# A minibinder against a Bacteroidales cupin domain-containing protein

Target, a cupin domain-containing protein from Bacteroidales (possibly one domain of it): MSDNDDNLLKTTELIRTDRSWDGVELPDYPQGRPDLVAIKYEIPAGQKLCWHHHPVMNCGILVQGELTIVSEDGTEKVLHEGEAVVEMVGTVHHGENRGTKAVVLYMFYLSQPGLPLSVQHPEVGK

Starting design, a 63-residue minibinder: QRFTAEERARRRVSYFAGDVREARRRYGAGSTNRASLFFEAMLDDAVRKAREQGIEIELDLNQ

Modelled complex:
Amino acid sequence: MSDNDDNLLKTTELIRTDRSWDGVELPDYPQGRPDLVAIKYEIPAGQKLCWHHHPVMNCGILVQGELTIVSEDGTEKVLHEGEAVVEMVGTVHHGENRGTKAVVLYMFYLSQPGLPLSVQHPEVGK
Amino acid sequence: QRFTAEERARRRVSYFAGDVREARRRYGAGSTNRASLFFEAMLDDAVRKAREQGIEIELDLNQ
Repeated sequence: MSDNDDNLLKTTELIRTDRSWDGVELPDYPQGRPDLVAIKYEIPAGQKLCWHHHPVMNCGILVQGELTIVSEDGTEKVLHEGEAVVEMVGTVHHGENRGTKAVVLYMFYLSQPGLPLSVQHPEVGK
Repeated sequence: QRFTAEERARRRVSYFAGDVREARRRYGAGSTNRASLFFEAMLDDAVRKAREQGIEIELDLNQ
């Protein structure tokens, strides 16, 4: 490795896992045509999102603010700026912006044609 | 209120079972629709993982 590499491409592995942030093993890749979807979320300070589960694998990176992800059993993950996350598949959760800045989060869904990206559970949030 | 590992596994099975029921309502029995095939596979995976942990799973998908 060169001693003078400050002008070279820098790479940092943010995450490498076969498990979601709660430690649960992700499903195997199912068969089918891909439908990749990238979504930018802008979540105002103080907002709580709807409770939902994802049927498809999804991961992303938080680029502004701080997001608390809450599982239906109360287990929490606090996601900080620059942090990547692998989200739960098949587990009901929601995000809460408990901070004073808007959250900007980019999520990438590994979907297939005709699938919803999320399934809502309004009864959980009461 | 924290769930045990068993409770989490059972709830995950339940959520995918719901997805399978919805796909069957929408696309009909015997469909080769990709969403139907996908949700059936996800449910099978969730059930297999639960049973590997010694959890007894009984499903009725005809609700």

The site consists mostly of target loops. The binder's first helix and N-terminal loop face target Glu72, Asp73 and His53. Its second helix crosses a hydrophobic patch around target Pro55 and Leu115 and reaches the stretch from target Glu25 to Asp28.

All structures and outcomes here are computed; none is measured. Mutations are always in the binder, and each variant is made from and compared with the running best, initially the starting design.

## The faces of the two helices

The first variant has tyrosine in place of Asp19 and leucine in place of Phe38. Predicted affinity falls sharply, and no reliable bound structure emerges. Asp19 normally hydrogen-bonds to target His53, while Phe38 rests against target Pro30, Pro55, Val56 and Leu115. Tyrosine may crowd the histidine, or leucine may underfill the patch, but the two effects cannot be separated.

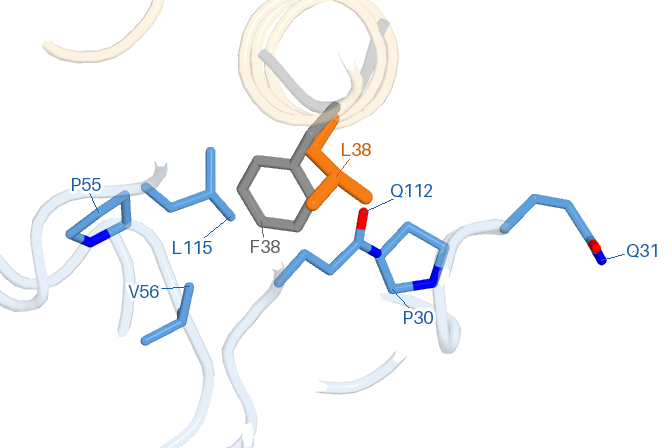
Leucine in place of Phe38, overlaid on the earlier pose near target Pro30, Pro55, Val56 and Leu115, with the old side chain gray, the new one orange and target residues blue. Each close-up shows one of several predicted models, with close polar atoms joined by dashes; some don't hold up in repeat predictions, and the text doesn't count them.

With tyrosine in place of Arg11 and aspartate in place of Phe39, predicted affinity drops steeply. The binder's placement becomes uncertain. The pair removes Arg11's salt bridge to target Glu72 and puts a charge where Phe39 touches target Pro55, Leu115 and Pro116. Either could be costly.

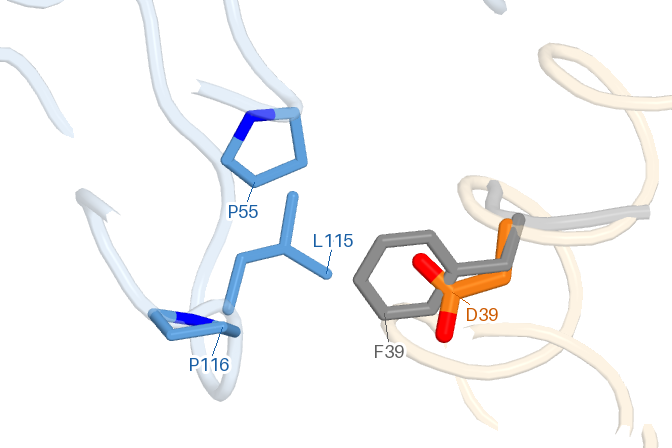
Aspartate in place of Phe39, overlaid on the earlier pose beside target Pro55, Leu115 and Pro116.

Histidine in place of Arg48 leaves predicted affinity about the same. The arginine only grazes target Asp28, and the histidine makes no lasting contact. A few contacts lapse elsewhere, including binder Asp45's contact with target Pro27 and its unfavorable approach to target Asp28. The starting design remains the running best.

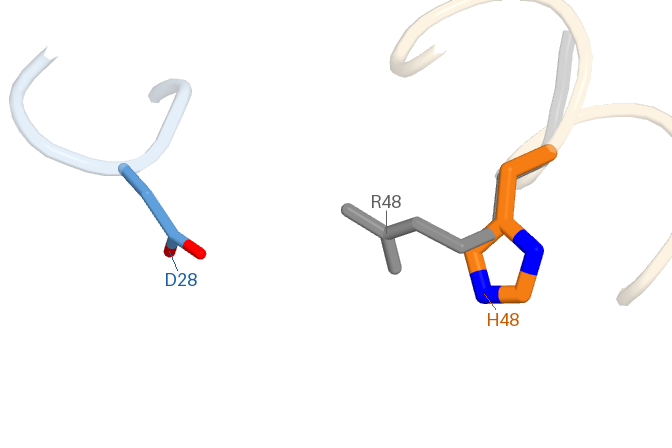
Histidine in place of Arg48, with target Asp28.

Tyrosine in place of Arg11, now on its own, causes a large fall in predicted affinity. Again the complex cannot be modelled with confidence. Tyrosine has no positive charge to pair with target Glu72, and its ring may fit poorly there. This mutation alone could account for the earlier double variant's result, leaving the effect of aspartate at binder position 39 unknown.

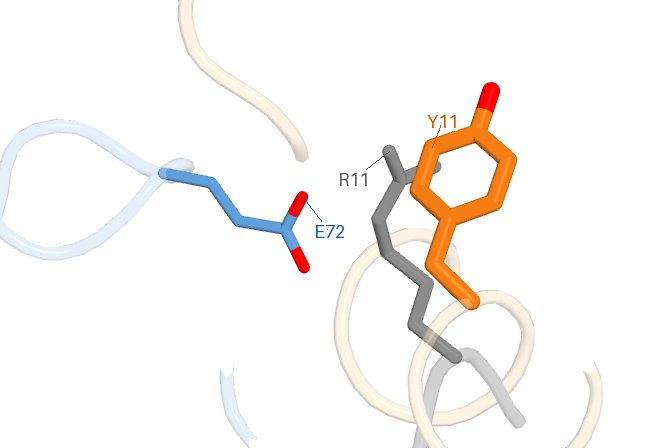
Tyrosine in place of Arg11, with target Glu72.

Combining leucine in place of Arg11 with leucine in place of Phe16 lowers predicted affinity greatly. No dependable pose results. Leucine cannot form the salt bridge to target Glu72 either, and the second mutation removes a ring that lies against target Pro55, Val89 and Gly90. Its share of the loss is unresolved.

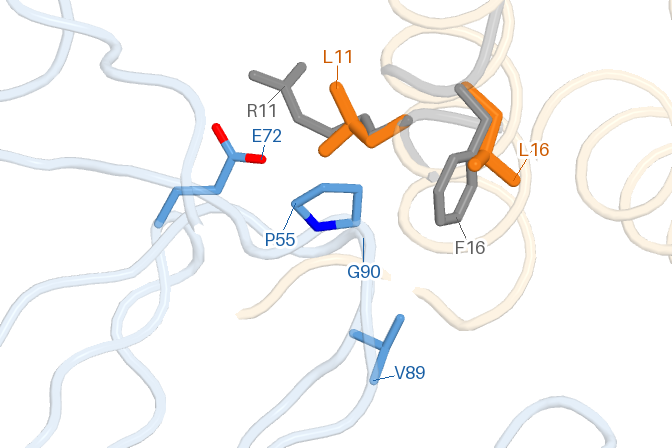
Leucines in place of Arg11 and Phe16, with target Pro55, Glu72, Val89 and Gly90.

Predicted affinity falls with tyrosine in place of Phe39. The bound arrangement is uncertain, so the new contacts cannot be read. Only a hydroxyl is added, which suggests that the surface formed by target Pro55, Leu115 and Pro116 lacks either room or a hydrogen-bond partner for it.

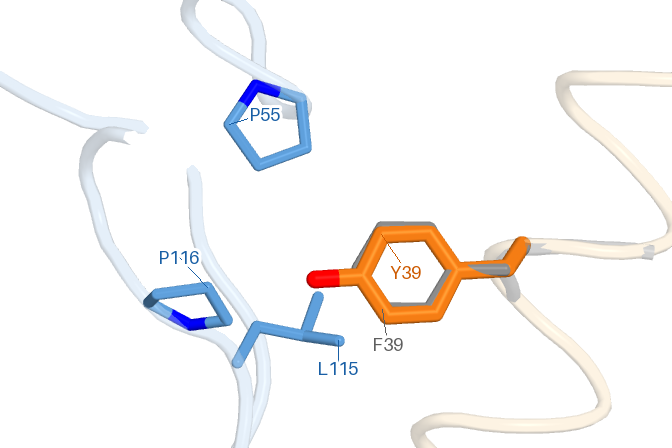
Tyrosine in place of Phe39, with target Pro55, Leu115 and Pro116.

## The hydrophobic patch and its acidic flanks

Arginine in place of Lys49 raises predicted affinity, and this variant becomes the running best. The lysine lies along target Glu25 and hydrogen-bonds to the backbone of target Leu26; the arginine instead forms a salt bridge with that glutamate. Both are positive, so the gain probably reflects arginine's longer reach and broader hydrogen-bonding head. It comes despite lost packing between binder Phe16 and target Val89, and between binder Asp45 and target Pro27.

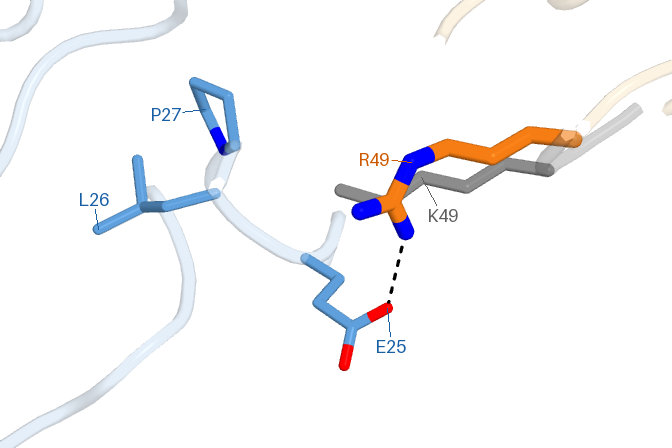
Arginine in place of Lys49, with target Glu25, Leu26 and Pro27.

With alanine in place of Arg2, predicted affinity falls. The arginine leans on target Thr75, whereas alanine only brushes target Asp73. Losing a long, positive side chain beside an acidic loop is a plausible cause. Binder Arg49 also shifts, trading its salt bridge for packing on target Glu25 and hydrogen bonds to the backbone of that residue and target Leu26.

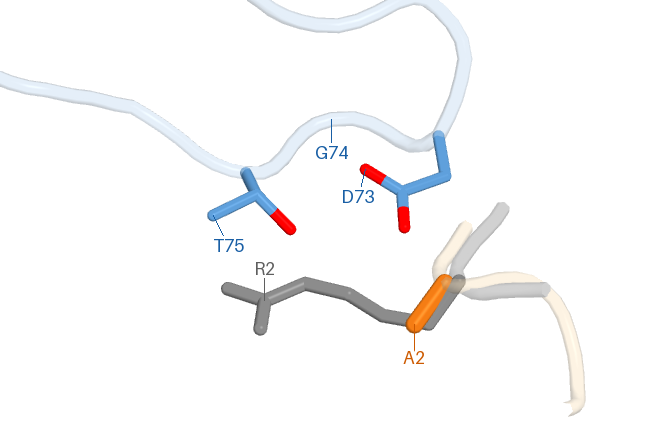
Alanine in place of Arg2, with target Asp73, Gly74 and Thr75.

A variant with leucine in place of Arg12 and threonine in place of Phe38 shows a steep fall in predicted affinity. It has no trustworthy pose. Leucine cannot reproduce Arg12's side-chain hydrogen bond to the backbone of target Val89, and threonine is probably too small to span the patch from target Pro30 to Leu115. Neither mutation can be singled out.

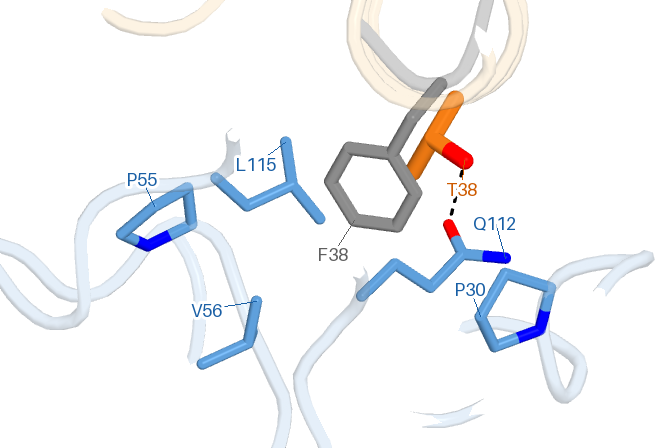
Threonine in place of Phe38, with target Pro30, Pro55, Val56, Gln112 and Leu115.

Predicted affinity rises with glutamine in place of Asp45, giving a new running best that also keeps Arg49. The aspartate has no stable contact by this stage. Glutamine packs against target Pro27 and Asp28 and hydrogen-bonds to the latter's backbone. A longer, neutral amide likely suits this acidic loop because it donates a hydrogen bond without charge repulsion.

Elsewhere, binder Arg34 and Arg49 gain hydrogen bonds to the backbones of target Gln31 and Leu26, respectively. Binder Arg12 loses its bond to target Val89, and binder Phe16 leaves target Pro55.

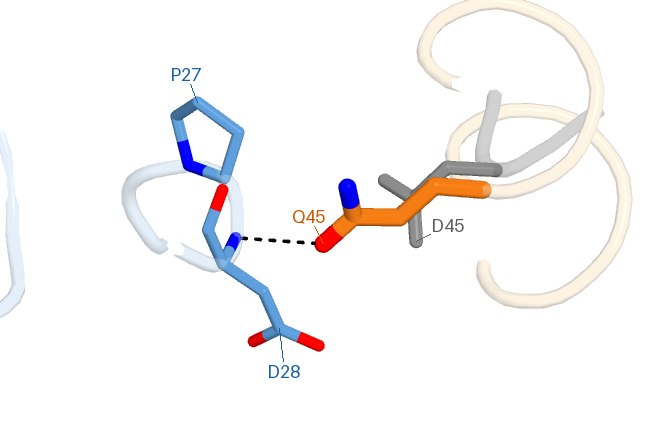
Glutamine in place of Asp45, with target Pro27 and Asp28.

Glutamine in place of Arg11 brings a large fall in predicted affinity. The salt bridge disappears and the glutamine scarcely reaches target Glu72, while binder Tyr15 loses its packing against target His53 and Glu72. Aromatic, aliphatic and polar replacements have all accompanied large losses here. All are uncharged, which points to a need for the positive charge, perhaps also to steady the neighboring tyrosine.

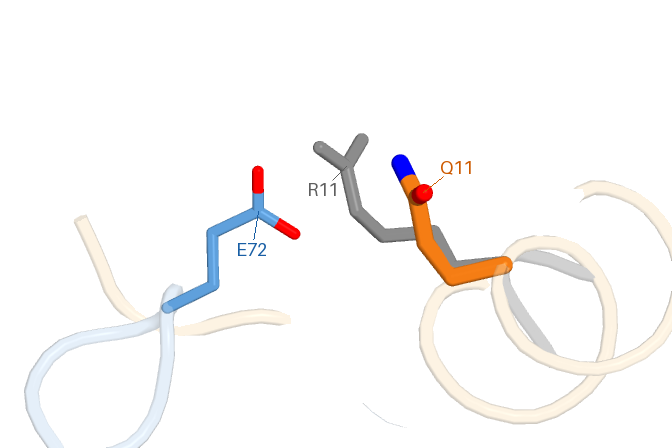
Glutamine in place of Arg11, with target Glu72.

When valine in place of Ala35 is paired with tyrosine in place of Phe38, predicted affinity rises. Both mutations are carried forward in the running best. Valine fits against target Gly114 and Leu115, which alanine hardly reaches. Tyrosine keeps the phenylalanine's contacts, adds one with target Gln112 and hydrogen-bonds to the backbone of target Pro55, although binder Arg34 loses its bond to target Gln31.

Either mutation may supply the gain. The hydroxyl finds a partner at binder position 38, which may explain the contrast with tyrosine at position 39.

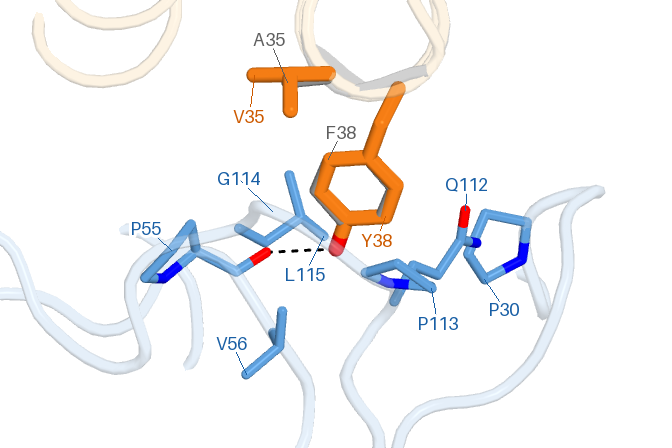
Valine in place of Ala35 and tyrosine in place of Phe38, with target Pro30, Pro55, Val56, Gln112, Gly114 and Leu115.

## The N-terminal loop, helix faces and periphery

Asparagine in place of Gln1 makes no appreciable difference to predicted affinity and is not retained. Both amides make only glancing contact with target Asp73, so shortening the side chain changes little.

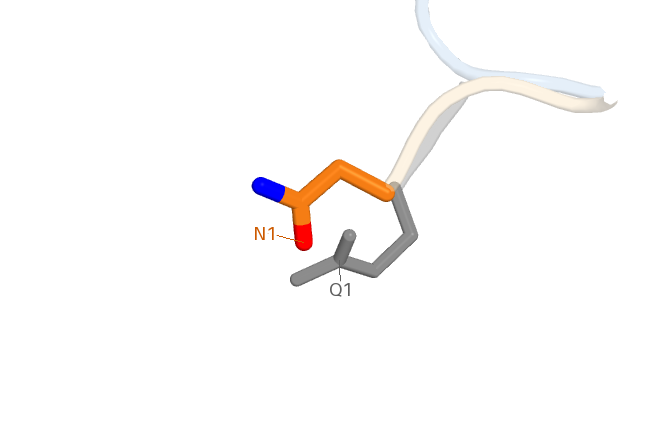
Asparagine in place of Gln1, with no target residue close enough to be drawn.

Predicted affinity plunges with glycine in place of Tyr15 and serine in place of Asp19. The binder no longer has a well-defined position. Tyr15 contacts target His53, Glu72, Val92 and His121 and hydrogen-bonds to the glutamate; glycine removes that side chain and tends to destabilize helices. Serine may also be too short to keep Asp19's bond to target His53, so the loss cannot be assigned to one position.

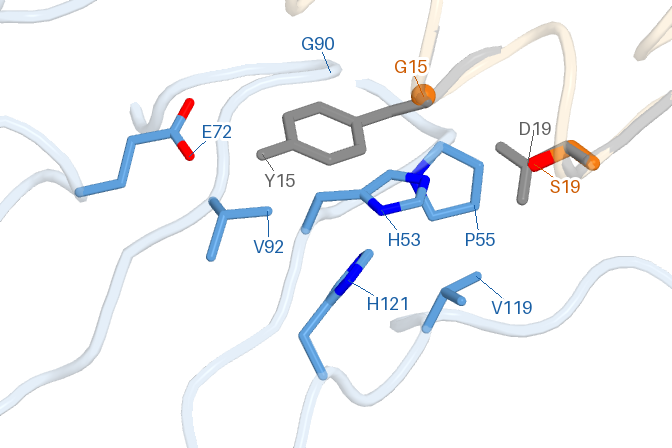
Glycine in place of Tyr15 and serine in place of Asp19, overlaid on the earlier pose near target His53, Glu72, Val92 and His121.

Leucine in place of Phe3 lowers predicted affinity. Phe3 packs against target Glu72 and Asp73, and its backbone hydrogen-bonds to the aspartate. Leucine keeps only the packing against target Asp73. The broader ring probably covers this loop better and helps hold the binder's backbone in position.

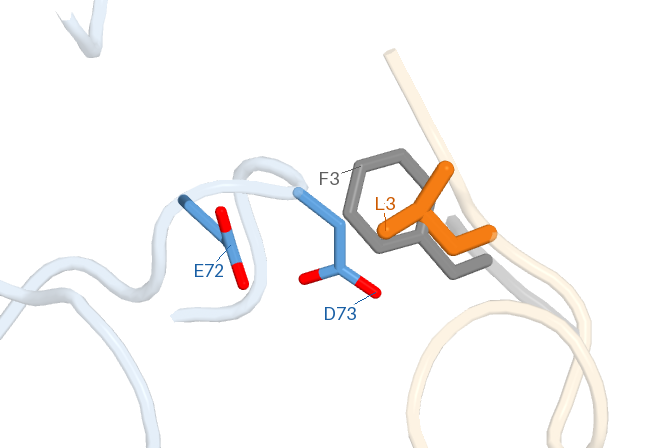
Leucine in place of Phe3, with target Glu72 and Asp73.

Asparagine in place of Gln1, this time with valine in place of Ile55, leaves predicted affinity essentially level. Binder position 1 still just skims target Asp73, and neither side chain at binder position 55 engages the target consistently. The running best stands.

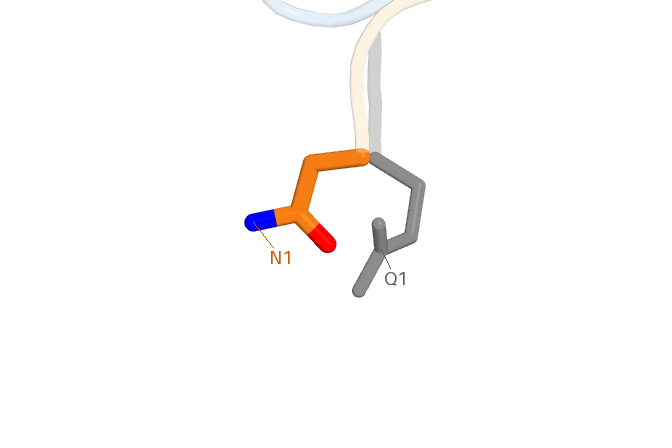
Asparagine in place of Gln1, with no target residue near enough to show.

With glutamine in place of Tyr38, predicted affinity falls sharply. Glutamine still touches target Pro30, Gln112 and Leu115, but loses target Pro55 and Val56 along with the backbone hydrogen bond. New contacts from binder Phe16 to target Val89 and from binder Gln45 to target Asp28 do not compensate. This single mutation suggests that the patch needs a ring to fill it, consistent with the earlier variants containing leucine or threonine here.

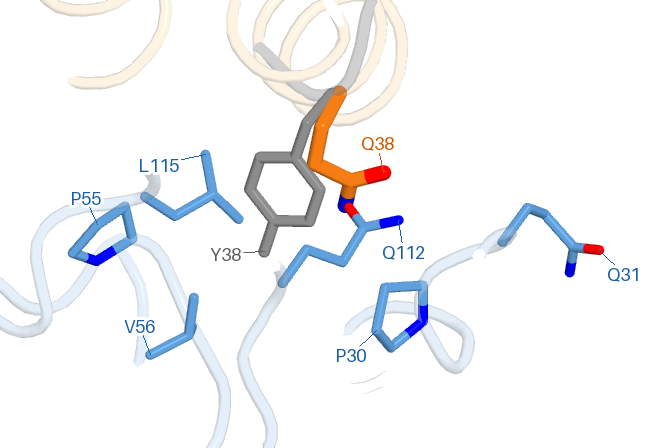
Glutamine in place of Tyr38, with target Pro30, Pro55, Val56, Gln112 and Leu115.

Serine in place of Thr4 has little effect on predicted affinity and is not kept. Neither small hydroxyl side chain stays in contact with the target.

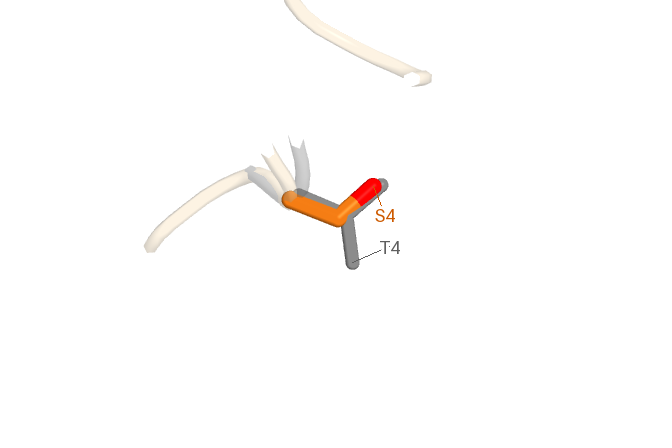
Serine in place of Thr4, with no target residue within drawing range.

Predicted affinity holds steady with methionine in place of Gln53, so the running best is unchanged. Neither residue makes a persistent target contact, which probably explains why exchanging a polar side chain for a hydrophobic one matters so little.

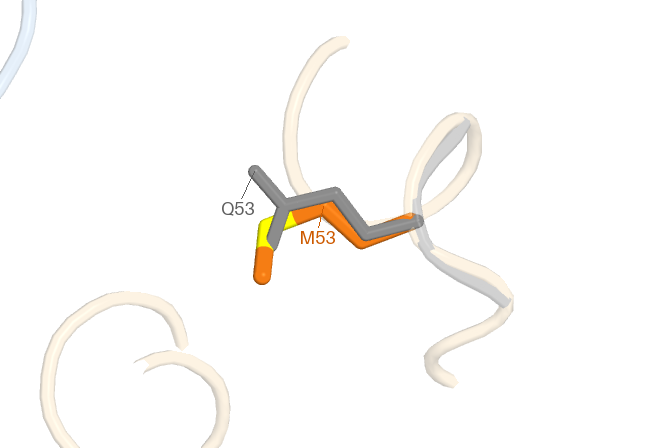
Methionine in place of Gln53, with no target residue close enough to appear.

## The overall best design

The overall best carries Val35, Tyr38, Gln45 and Arg49, all on the second helix. Its predicted affinity is far above that of the starting design, and its interface is modelled with confidence. Binder Arg49 now forms its salt bridge with target Asp28 while hydrogen-bonding to the backbones of target Glu25 and Leu26.

Its sequence is: QRFTAEERARRRVSYFAGDVREARRRYGAGSTNRVSLYFEAMLDQAVRRAREQGIEIELDLNQ

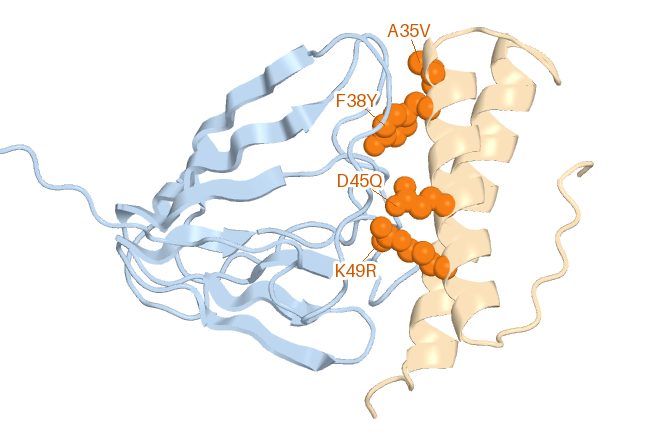
The whole complex, with the target pale blue, the binder pale orange and side chains that differ from the start as orange spheres.

## What the target wants from a binder

Around target Glu72, Asp73 and Thr75, the predictions favor positive side chains supported by rings. Binder Arg11 has the strongest evidence, and Arg2 and Phe3 each outperform a smaller replacement. Binder Arg8 forms a salt bridge with target Asp73 but is untested. Binder Arg12, Tyr15, Phe16 and Asp19 also contact the target and appear worth keeping, although each is mutated only in combination.

On the patch around target Pro55 and Leu115, the predictions favor aromatic residues: tyrosine at binder position 38, where its hydroxyl reaches the target backbone, and phenylalanine at 39. Valine at 35 adds packing, though its benefit is not separated from that of Tyr38.

Along target Glu25 to Asp28, they favor long hydrogen-bond donors, namely glutamine at binder position 45 and arginine at 49. The mutations tried at binder positions 1, 4, 48, 53 and 55 make little difference.

The features to avoid, on these predictions, are an uncharged residue at binder position 11, smaller side chains at 2 and 3, loss of the ring at 38, a hydroxyl on the ring at 39 and a negative charge at 45.